Engineer: The target is uracil phosphoribosyltransferase from Bacillota: MNYKHPNLFVMIPYEERNRVSGYFDLSVVGEEYAKLLGDLTDELSTYAVSKNDVGENAVIIPILRAGMSMSNRLTKRLPKADVARISMRRNLHTLKPFVAWDEFEQIKEPESKRVFITDPALATAGSILKTLEHMKKYGFKDENVVIMAMFGCQSGIERIFKEHPEVKLFLVHMADGIREDGYLLPYNGDTGDRLYGVRENEYVI

The starting nanobody, numbered sequentially along its chain, is: QVQLQESGGGLVQPGGSLRLSCAASGTTVSSNAMGWYRQAPGKERELVASIFRTGLKDYAESVEGRFTISRDNVKNTLYLQMNSLKPEDTAMYYCRDLTSESWGQGTQVTVSS

Computed backbone of the complex, before any changes:
Amino acid sequence: MNYKHPNLFVMIPYEERNRVSGYFDLSVVGEEYAKLLGDLTDELSTYAVSKNDVGENAVIIPILRAGMSMSNRLTKRLPKADVARISMRRNLHTLKPFVAWDEFEQIKEPESKRVFITDPALATAGSILKTLEHMKKYGFKDENVVIMAMFGCQSGIERIFKEHPEVKLFLVHMADGIREDGYLLPYNGDTGDRLYGVRENEYVI
Amino acid sequence: QVQLQESGGGLVQPGGSLRLSCAASGTTVSSNAMGWYRQAPGKERELVASIFRTGLKDYAESVEGRFTISRDNVKNTLYLQMNSLKPEDTAMYYCRDLTSESWGQGTQVTVSS
Repeated sequence: MNYKHPNLFVMIPYEERNRVSGYFDLSVVGEEYAKLLGDLTDELSTYAVSKNDVGENAVIIPILRAGMSMSNRLTKRLPKADVARISMRRNLHTLKPFVAWDEFEQIKEPESKRVFITDPALATAGSILKTLEHMKKYGFKDENVVIMAMFGCQSGIERIFKEHPEVKLFLVHMADGIREDGYLLPYNGDTGDRLYGVRENEYVI
Repeated sequence: QVQLQESGGGLVQPGGSLRLSCAASGTTVSSNAMGWYRQAPGKERELVASIFRTGLKDYAESVEGRFTISRDNVKNTLYLQMNSLKPEDTAMYYCRDLTSESWGQGTQVTVSS
């Protein structure tokens, strides 16, 4: 993978992908998977914080539910940060995502806040793009936004930078591509299912 | 309690080389993210090199290709090899454990023009 962008930071390049082989081992579930994600997230958080001025009152925006696995680790590093969650749901008939609710109204002076968005899988980037669009309505500035993901593909990354060239993106690793159903390649399962064993999309809103 | 002790600073001519060392205790350099910062008089402290548990090495553009960060797990020591030194590299250099956010005391590097 030779894709480069000045605002893209990849912790483990393709040539070293064996260092994340446990992430692709679908037999790793539950507590063992949670430890794997936690360790990688801690390292990614250190990398992201080392490259960005955080100030005293950063905002962490986990895209629910999977983003909480990352934000829980990041809050330990940024204990004074506000957490402002956003819930994305999918209409079971149209399959279109929408913002069900968010916690952005409580954030004071959003235009000056350093923001960390957490979402483990950056495939089509639809949830991240919807989140960024929604954040602008509250006054958040792209130049202050750092997106943290475990795994992302070039096409999703290019979509983000096309619409939001000032955001920064920190990844553990680049994916080979994306399946027609939106999962990353090589297939690494569903983060929520591997952590909790429950498919969140089965509930009707 | 994390303790970091830098050494290897000094006076060097432009184009010369120095190797900085950071002896660590209370932490394991191979298990943590570690970095070198520098601060010139009247300037903010800047990160110049970092090395992560995963083996990732990251450098500031101003030192890319000239500086090399490394570590010795047996000696529990972080290194910064500085080649092709320039007068603008003159600064106090600090070792930092990026995971615990602990700082060393610093070692002075002076590149005389």

Analyst: All structures and binding outcomes here are computed, and none has been measured.

Engineer: Is T54I, in the binder's CDR2, a favourable mutation?

Analyst: Yes, it is predicted to be highly favourable. The starting design has no reliable pose. Ile54 now packs against target Met11, Ile12 and Glu43, with backbone hydrogen bonds to Arg19 and Glu43. Replacing threonine's hydroxyl with hydrocarbon probably suits the nonpolar Met11 and Ile12 loop. This design becomes the current lead.

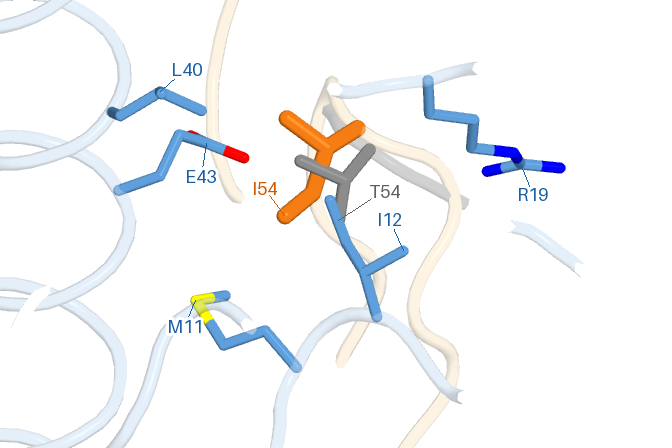
T54I near target Met11, Ile12, Arg19 and Glu43, with the old side chain gray, the new one orange and target residues blue. Each close-up shows one of several predicted models, with close polar atoms joined by dashes; only those that persist from model to model count as bonds in the text.

Engineer: How does E101Y, in CDR3, change affinity?

Analyst: It probably leaves affinity about the same. Binder Glu101 forms a salt bridge with target Arg77, whereas tyrosine packs against that arginine and hydrogen-bonds to it, backbone included. The trade seems even, and Glu101 stays.

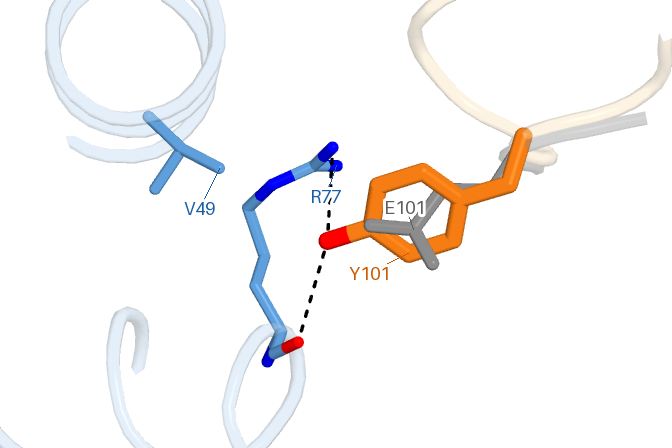
E101Y near target Val49 and Arg77.

Engineer: Would G55P+L56P+T99Y beat the current lead?

Analyst: No, it is expected to fall far short, with no dependable pose. In the lead, binder Leu56 rests on target Met11 and Tyr47, while Gly55 grazes Arg19 and Thr99 grazes Arg77. Consecutive prolines may distort CDR2, but no single mutation can be blamed.

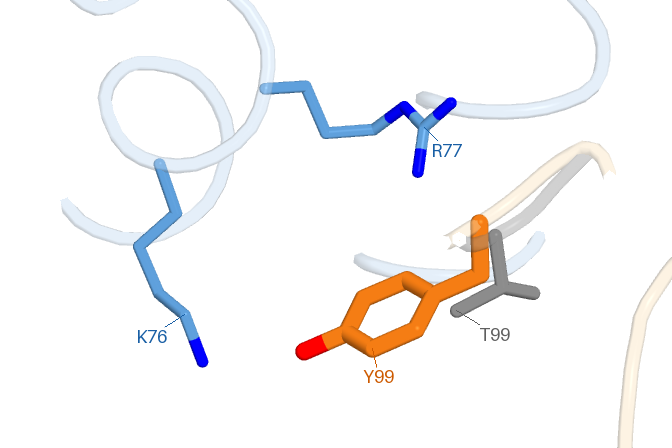
T99Y, laid onto the earlier design's pose, near target Lys76 and Arg77.

Engineer: Is D58T, in CDR2, favourable?

Analyst: No, it is predicted to be strongly unfavourable. Binder Asp58 packs against and hydrogen-bonds to target Tyr47, and forms a salt bridge with Lys51. Neutral threonine cannot supply that charge pairing, which may be why the pose becomes uncertain.

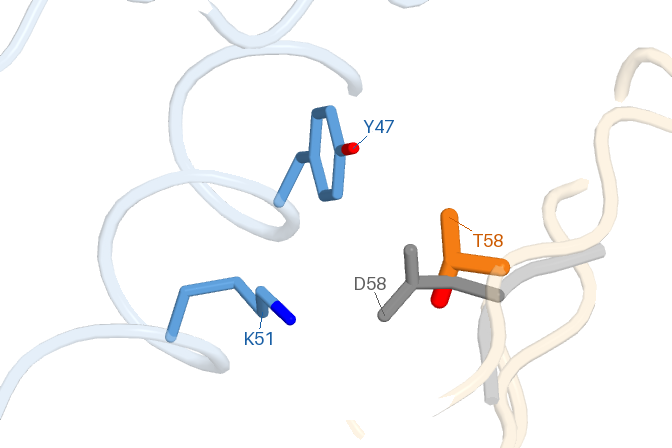
D58T near target Tyr47 and Lys51.

Engineer: What does R53Y, also in CDR2, do to affinity?

Analyst: It probably lowers it. Tyrosine keeps the backbone hydrogen bond to target Glu43 but loses Arg53's packing against it. A rigid ring may fit poorly beside that helix.

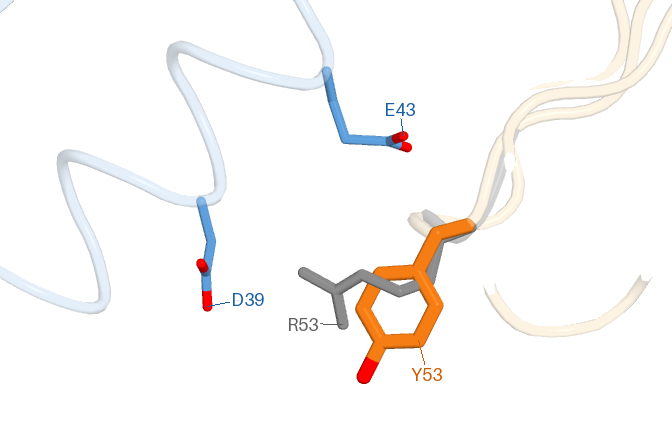
R53Y near target Asp39 and Glu43.

Engineer: If F52W were built, would it outdo the current lead?

Analyst: No, its predicted binding is far weaker. In CDR2, tryptophan touches the same target residues as Phe52: Met11, Glu43, Thr46 and Tyr47. Binder Arg53 gains a salt bridge to Glu43, but framework Leu47 loses contact with target Ser50. The larger ring may shift the binder, though these contacts hardly explain so large a drop.

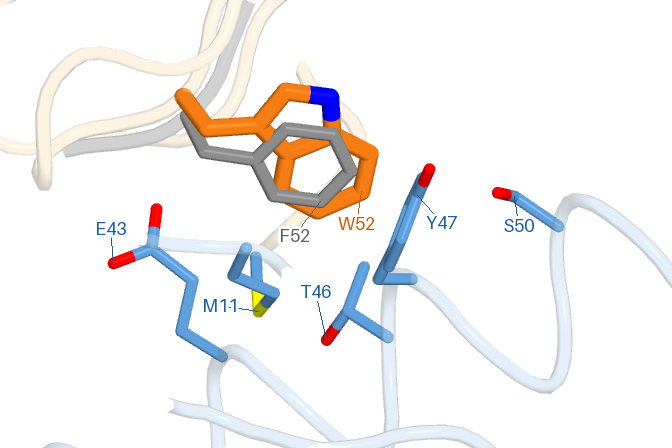
F52W near target Met11, Glu43, Thr46, Tyr47 and Ser50.

Engineer: Does F52R favour binding?

Analyst: No, it is modelled as far worse, with no settled pose. Despite target Glu43 nearby, a flexible, charged chain is probably a poor substitute for a ring against Met11 and Tyr47.

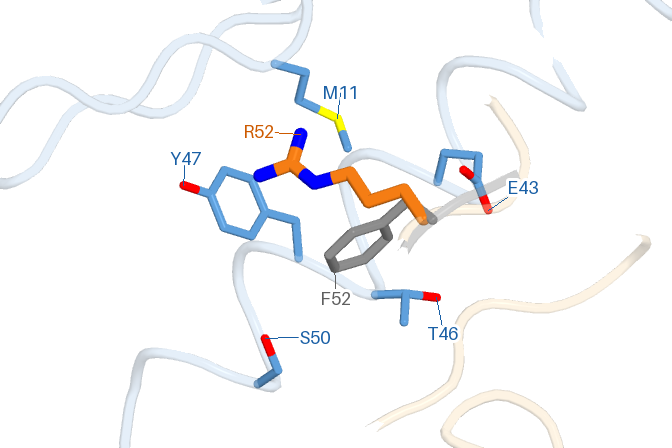
F52R, laid onto the earlier design's pose, near target Met11, Glu43, Thr46 and Tyr47.

Engineer: How does F52L+R53K+E101S affect affinity?

Analyst: It probably lowers it. Binder Leu52 keeps target Met11, Glu43 and Tyr47 but loses Thr46. Lys53 retains arginine's contacts with Glu43, while Ser101 gives up the Arg77 salt bridge. Either loss could contribute.

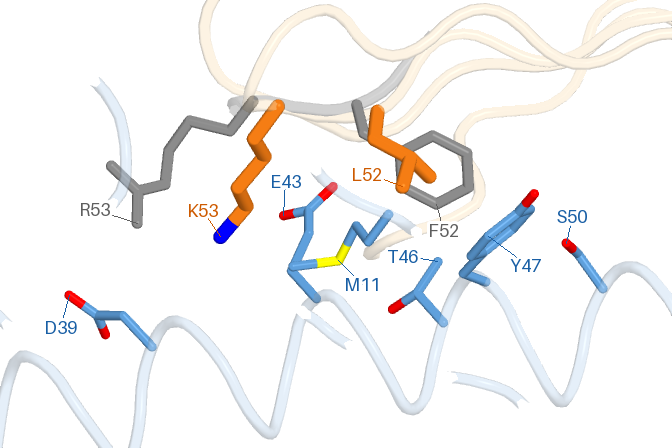
F52L+R53K near target Met11, Glu43, Thr46 and Tyr47.

Engineer: Would R53L+I54F+L98Q bind better than the current lead?

Analyst: No, it is expected to fall well behind, and its placement is uncertain. It alters two CDR2 residues touching target Glu43, plus CDR3's Leu98, which packs on Thr46 and makes a backbone hydrogen bond to Arg77. Crowding at 54 or polarity at 98 could hurt, but the effects are inseparable.

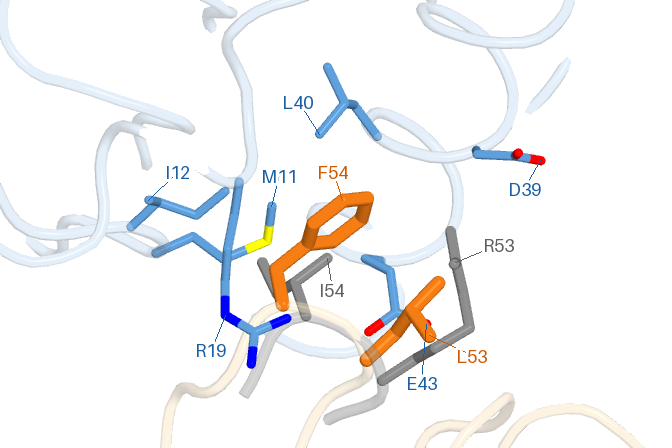
R53L+I54F near target Met11, Ile12, Arg19 and Glu43.

Engineer: Is L56V a favourable mutation?

Analyst: No, the prediction is much worse, without a trustworthy pose. Valine is still hydrophobic, but may be too short to reach target Met11 and Tyr47 as Leu56 does.

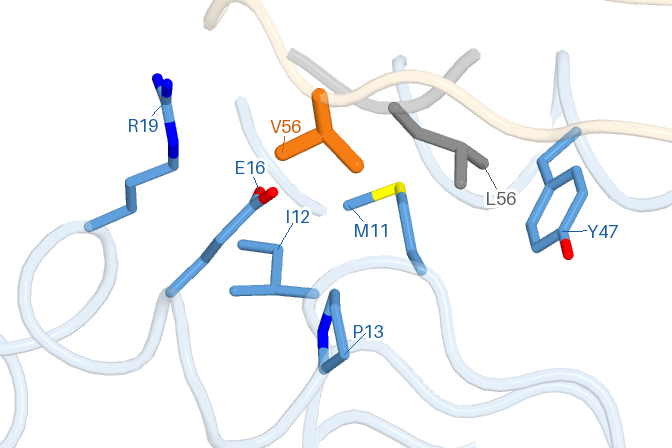
L56V near target Met11, Ile12 and Tyr47.

Engineer: How does F52M change affinity?

Analyst: It probably lowers it sharply, and no clear pose emerges. Methionine is nonpolar but lacks Phe52's flat, rigid face against target Met11 and the helix bearing Tyr47. Shape seems to matter here as well as hydrophobicity.

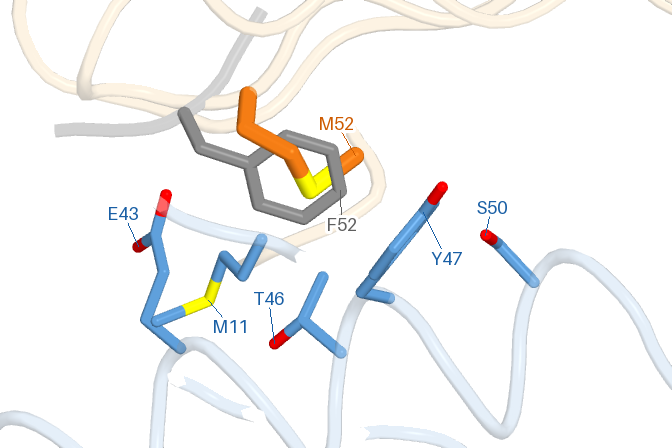
F52M near target Met11, Glu43, Thr46 and Tyr47.

Engineer: Assuming L56F were built, would it beat the current lead?

Analyst: Most likely, yes, by the predictions. Phenylalanine packs against target Met11 and Tyr47, just as leucine does. Its broader ring plausibly covers them better, consistent with the poor result for smaller valine. The current lead now carries T54I+L56F.

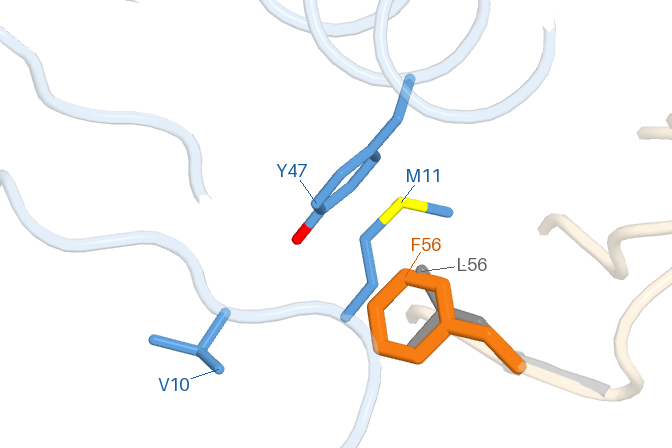
L56F near target Val10, Met11 and Tyr47.

Engineer: Is F52L+F56L+L98Y favourable?

Analyst: No, it is predicted to be very unfavourable, with no convincing pose. It removes both binder rings from target Met11 and Tyr47 and adds bulk beside Thr46. Returning to Leu56 gives up a modelled gain, but the other mutations' shares are unknown.

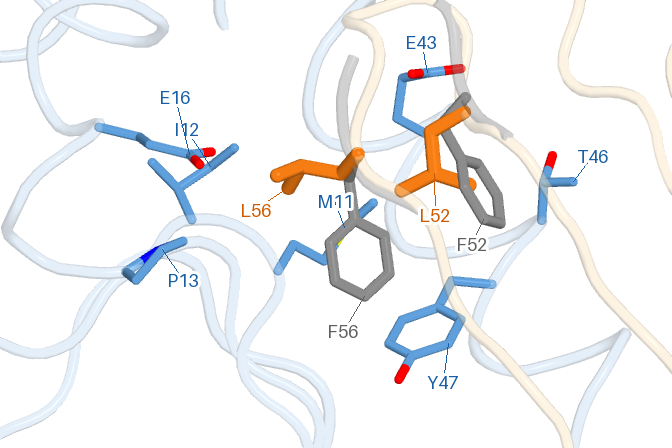
F52L+F56L, laid onto the earlier design's pose, near target Met11, Glu43, Thr46 and Tyr47.

Engineer: What does R53V do to affinity?

Analyst: It probably leaves it roughly unchanged. In this lead, binder Arg53 packs against target Asp39 and forms a salt bridge with it. Valine loses both but packs on Glu43 and keeps the backbone hydrogen bond there, so the charge appears dispensable. The lead stays as it is.

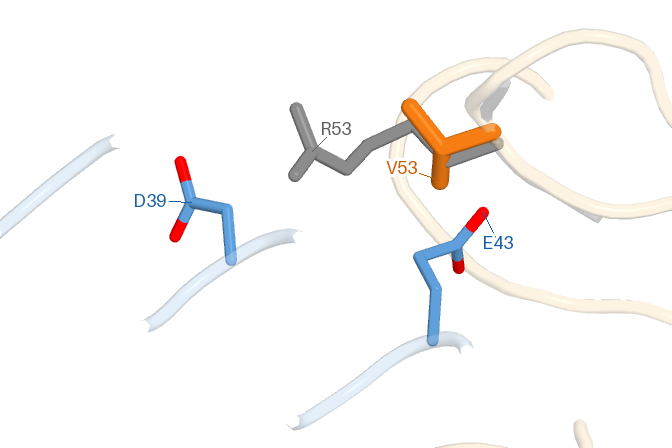
R53V near target Asp39 and Glu43.

Engineer: Would F52Y+G55I+D58L outdo the current lead?

Analyst: No, it is expected to bind far more weakly, and the pose is unresolved. It adds a hydroxyl to the ring against target Met11 and Tyr47, adds bulk near Arg19, and removes Lys51's acidic partner. That echoes D58T, though any of the three could contribute.

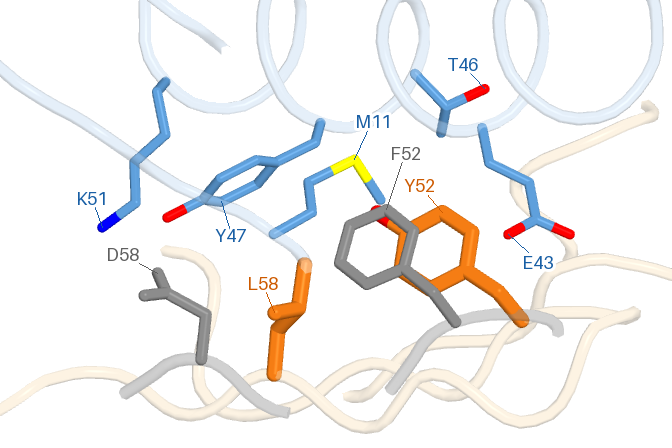
F52Y+D58L near target Met11, Thr46, Tyr47 and Lys51.

Engineer: Does N32S+R53V+S100K favour binding?

Analyst: Yes, it is predicted to be favourable. Binder positions 32, in CDR1, and 100, in CDR3, make no lasting target contact before or after. Val53 again trades Asp39 for packing on Glu43, and binder Ile54 regains a contact with Met11 that the lead lacks. R53V alone is neutral, so the gain seems to need at least one of the other mutations, for reasons the contacts leave unclear. All three carry forward.

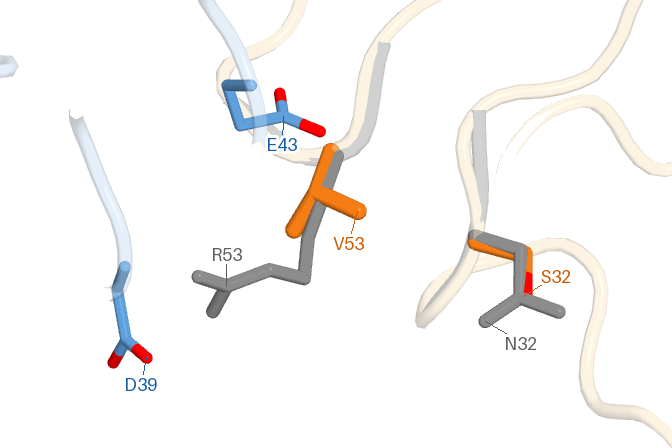
N32S+R53V, with target Asp39 and Glu43 drawn.

Engineer: Which design is best overall?

Analyst: N32S+R53V+T54I+L56F+S100K has a confident modelled interface and is predicted to bind far better than the start: QVQLQESGGGLVQPGGSLRLSCAASGTTVSSSAMGWYRQAPGKERELVASIFVIGFKDYAESVEGRFTISRDNVKNTLYLQMNSLKPEDTAMYYCRDLTKESWGQGTQVTVSS

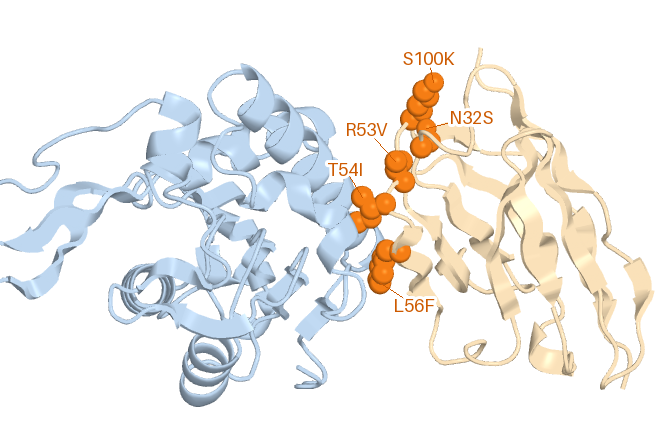
The final complex, with the target pale blue, the binder pale orange and side chains differing from the start as orange spheres.

Engineer: What does this target want from a binder?

Analyst: The predictions favour a hydrophobic CDR2 covering target Met11, Ile12 and the helix face from Glu43 to Tyr47. That means phenylalanine at binder positions 52 and 56, isoleucine at 54, and aspartate at 58 to meet Tyr47 and Lys51. Position 53 hydrogen-bonds to Glu43 through its backbone and accepts valine or arginine.

Around that core, binder Leu47 rests on target Ser50 and Leu98 on Thr46, while glutamate or tyrosine at 101 engages Arg77.

The predictions disfavour tryptophan, arginine or methionine at 52, tyrosine at 53, valine at 56 and threonine at 58. Prolines in CDR2 and replacements for Gly55 or Leu98 appear only in poorly performing combinations, so caution about them is more tentative.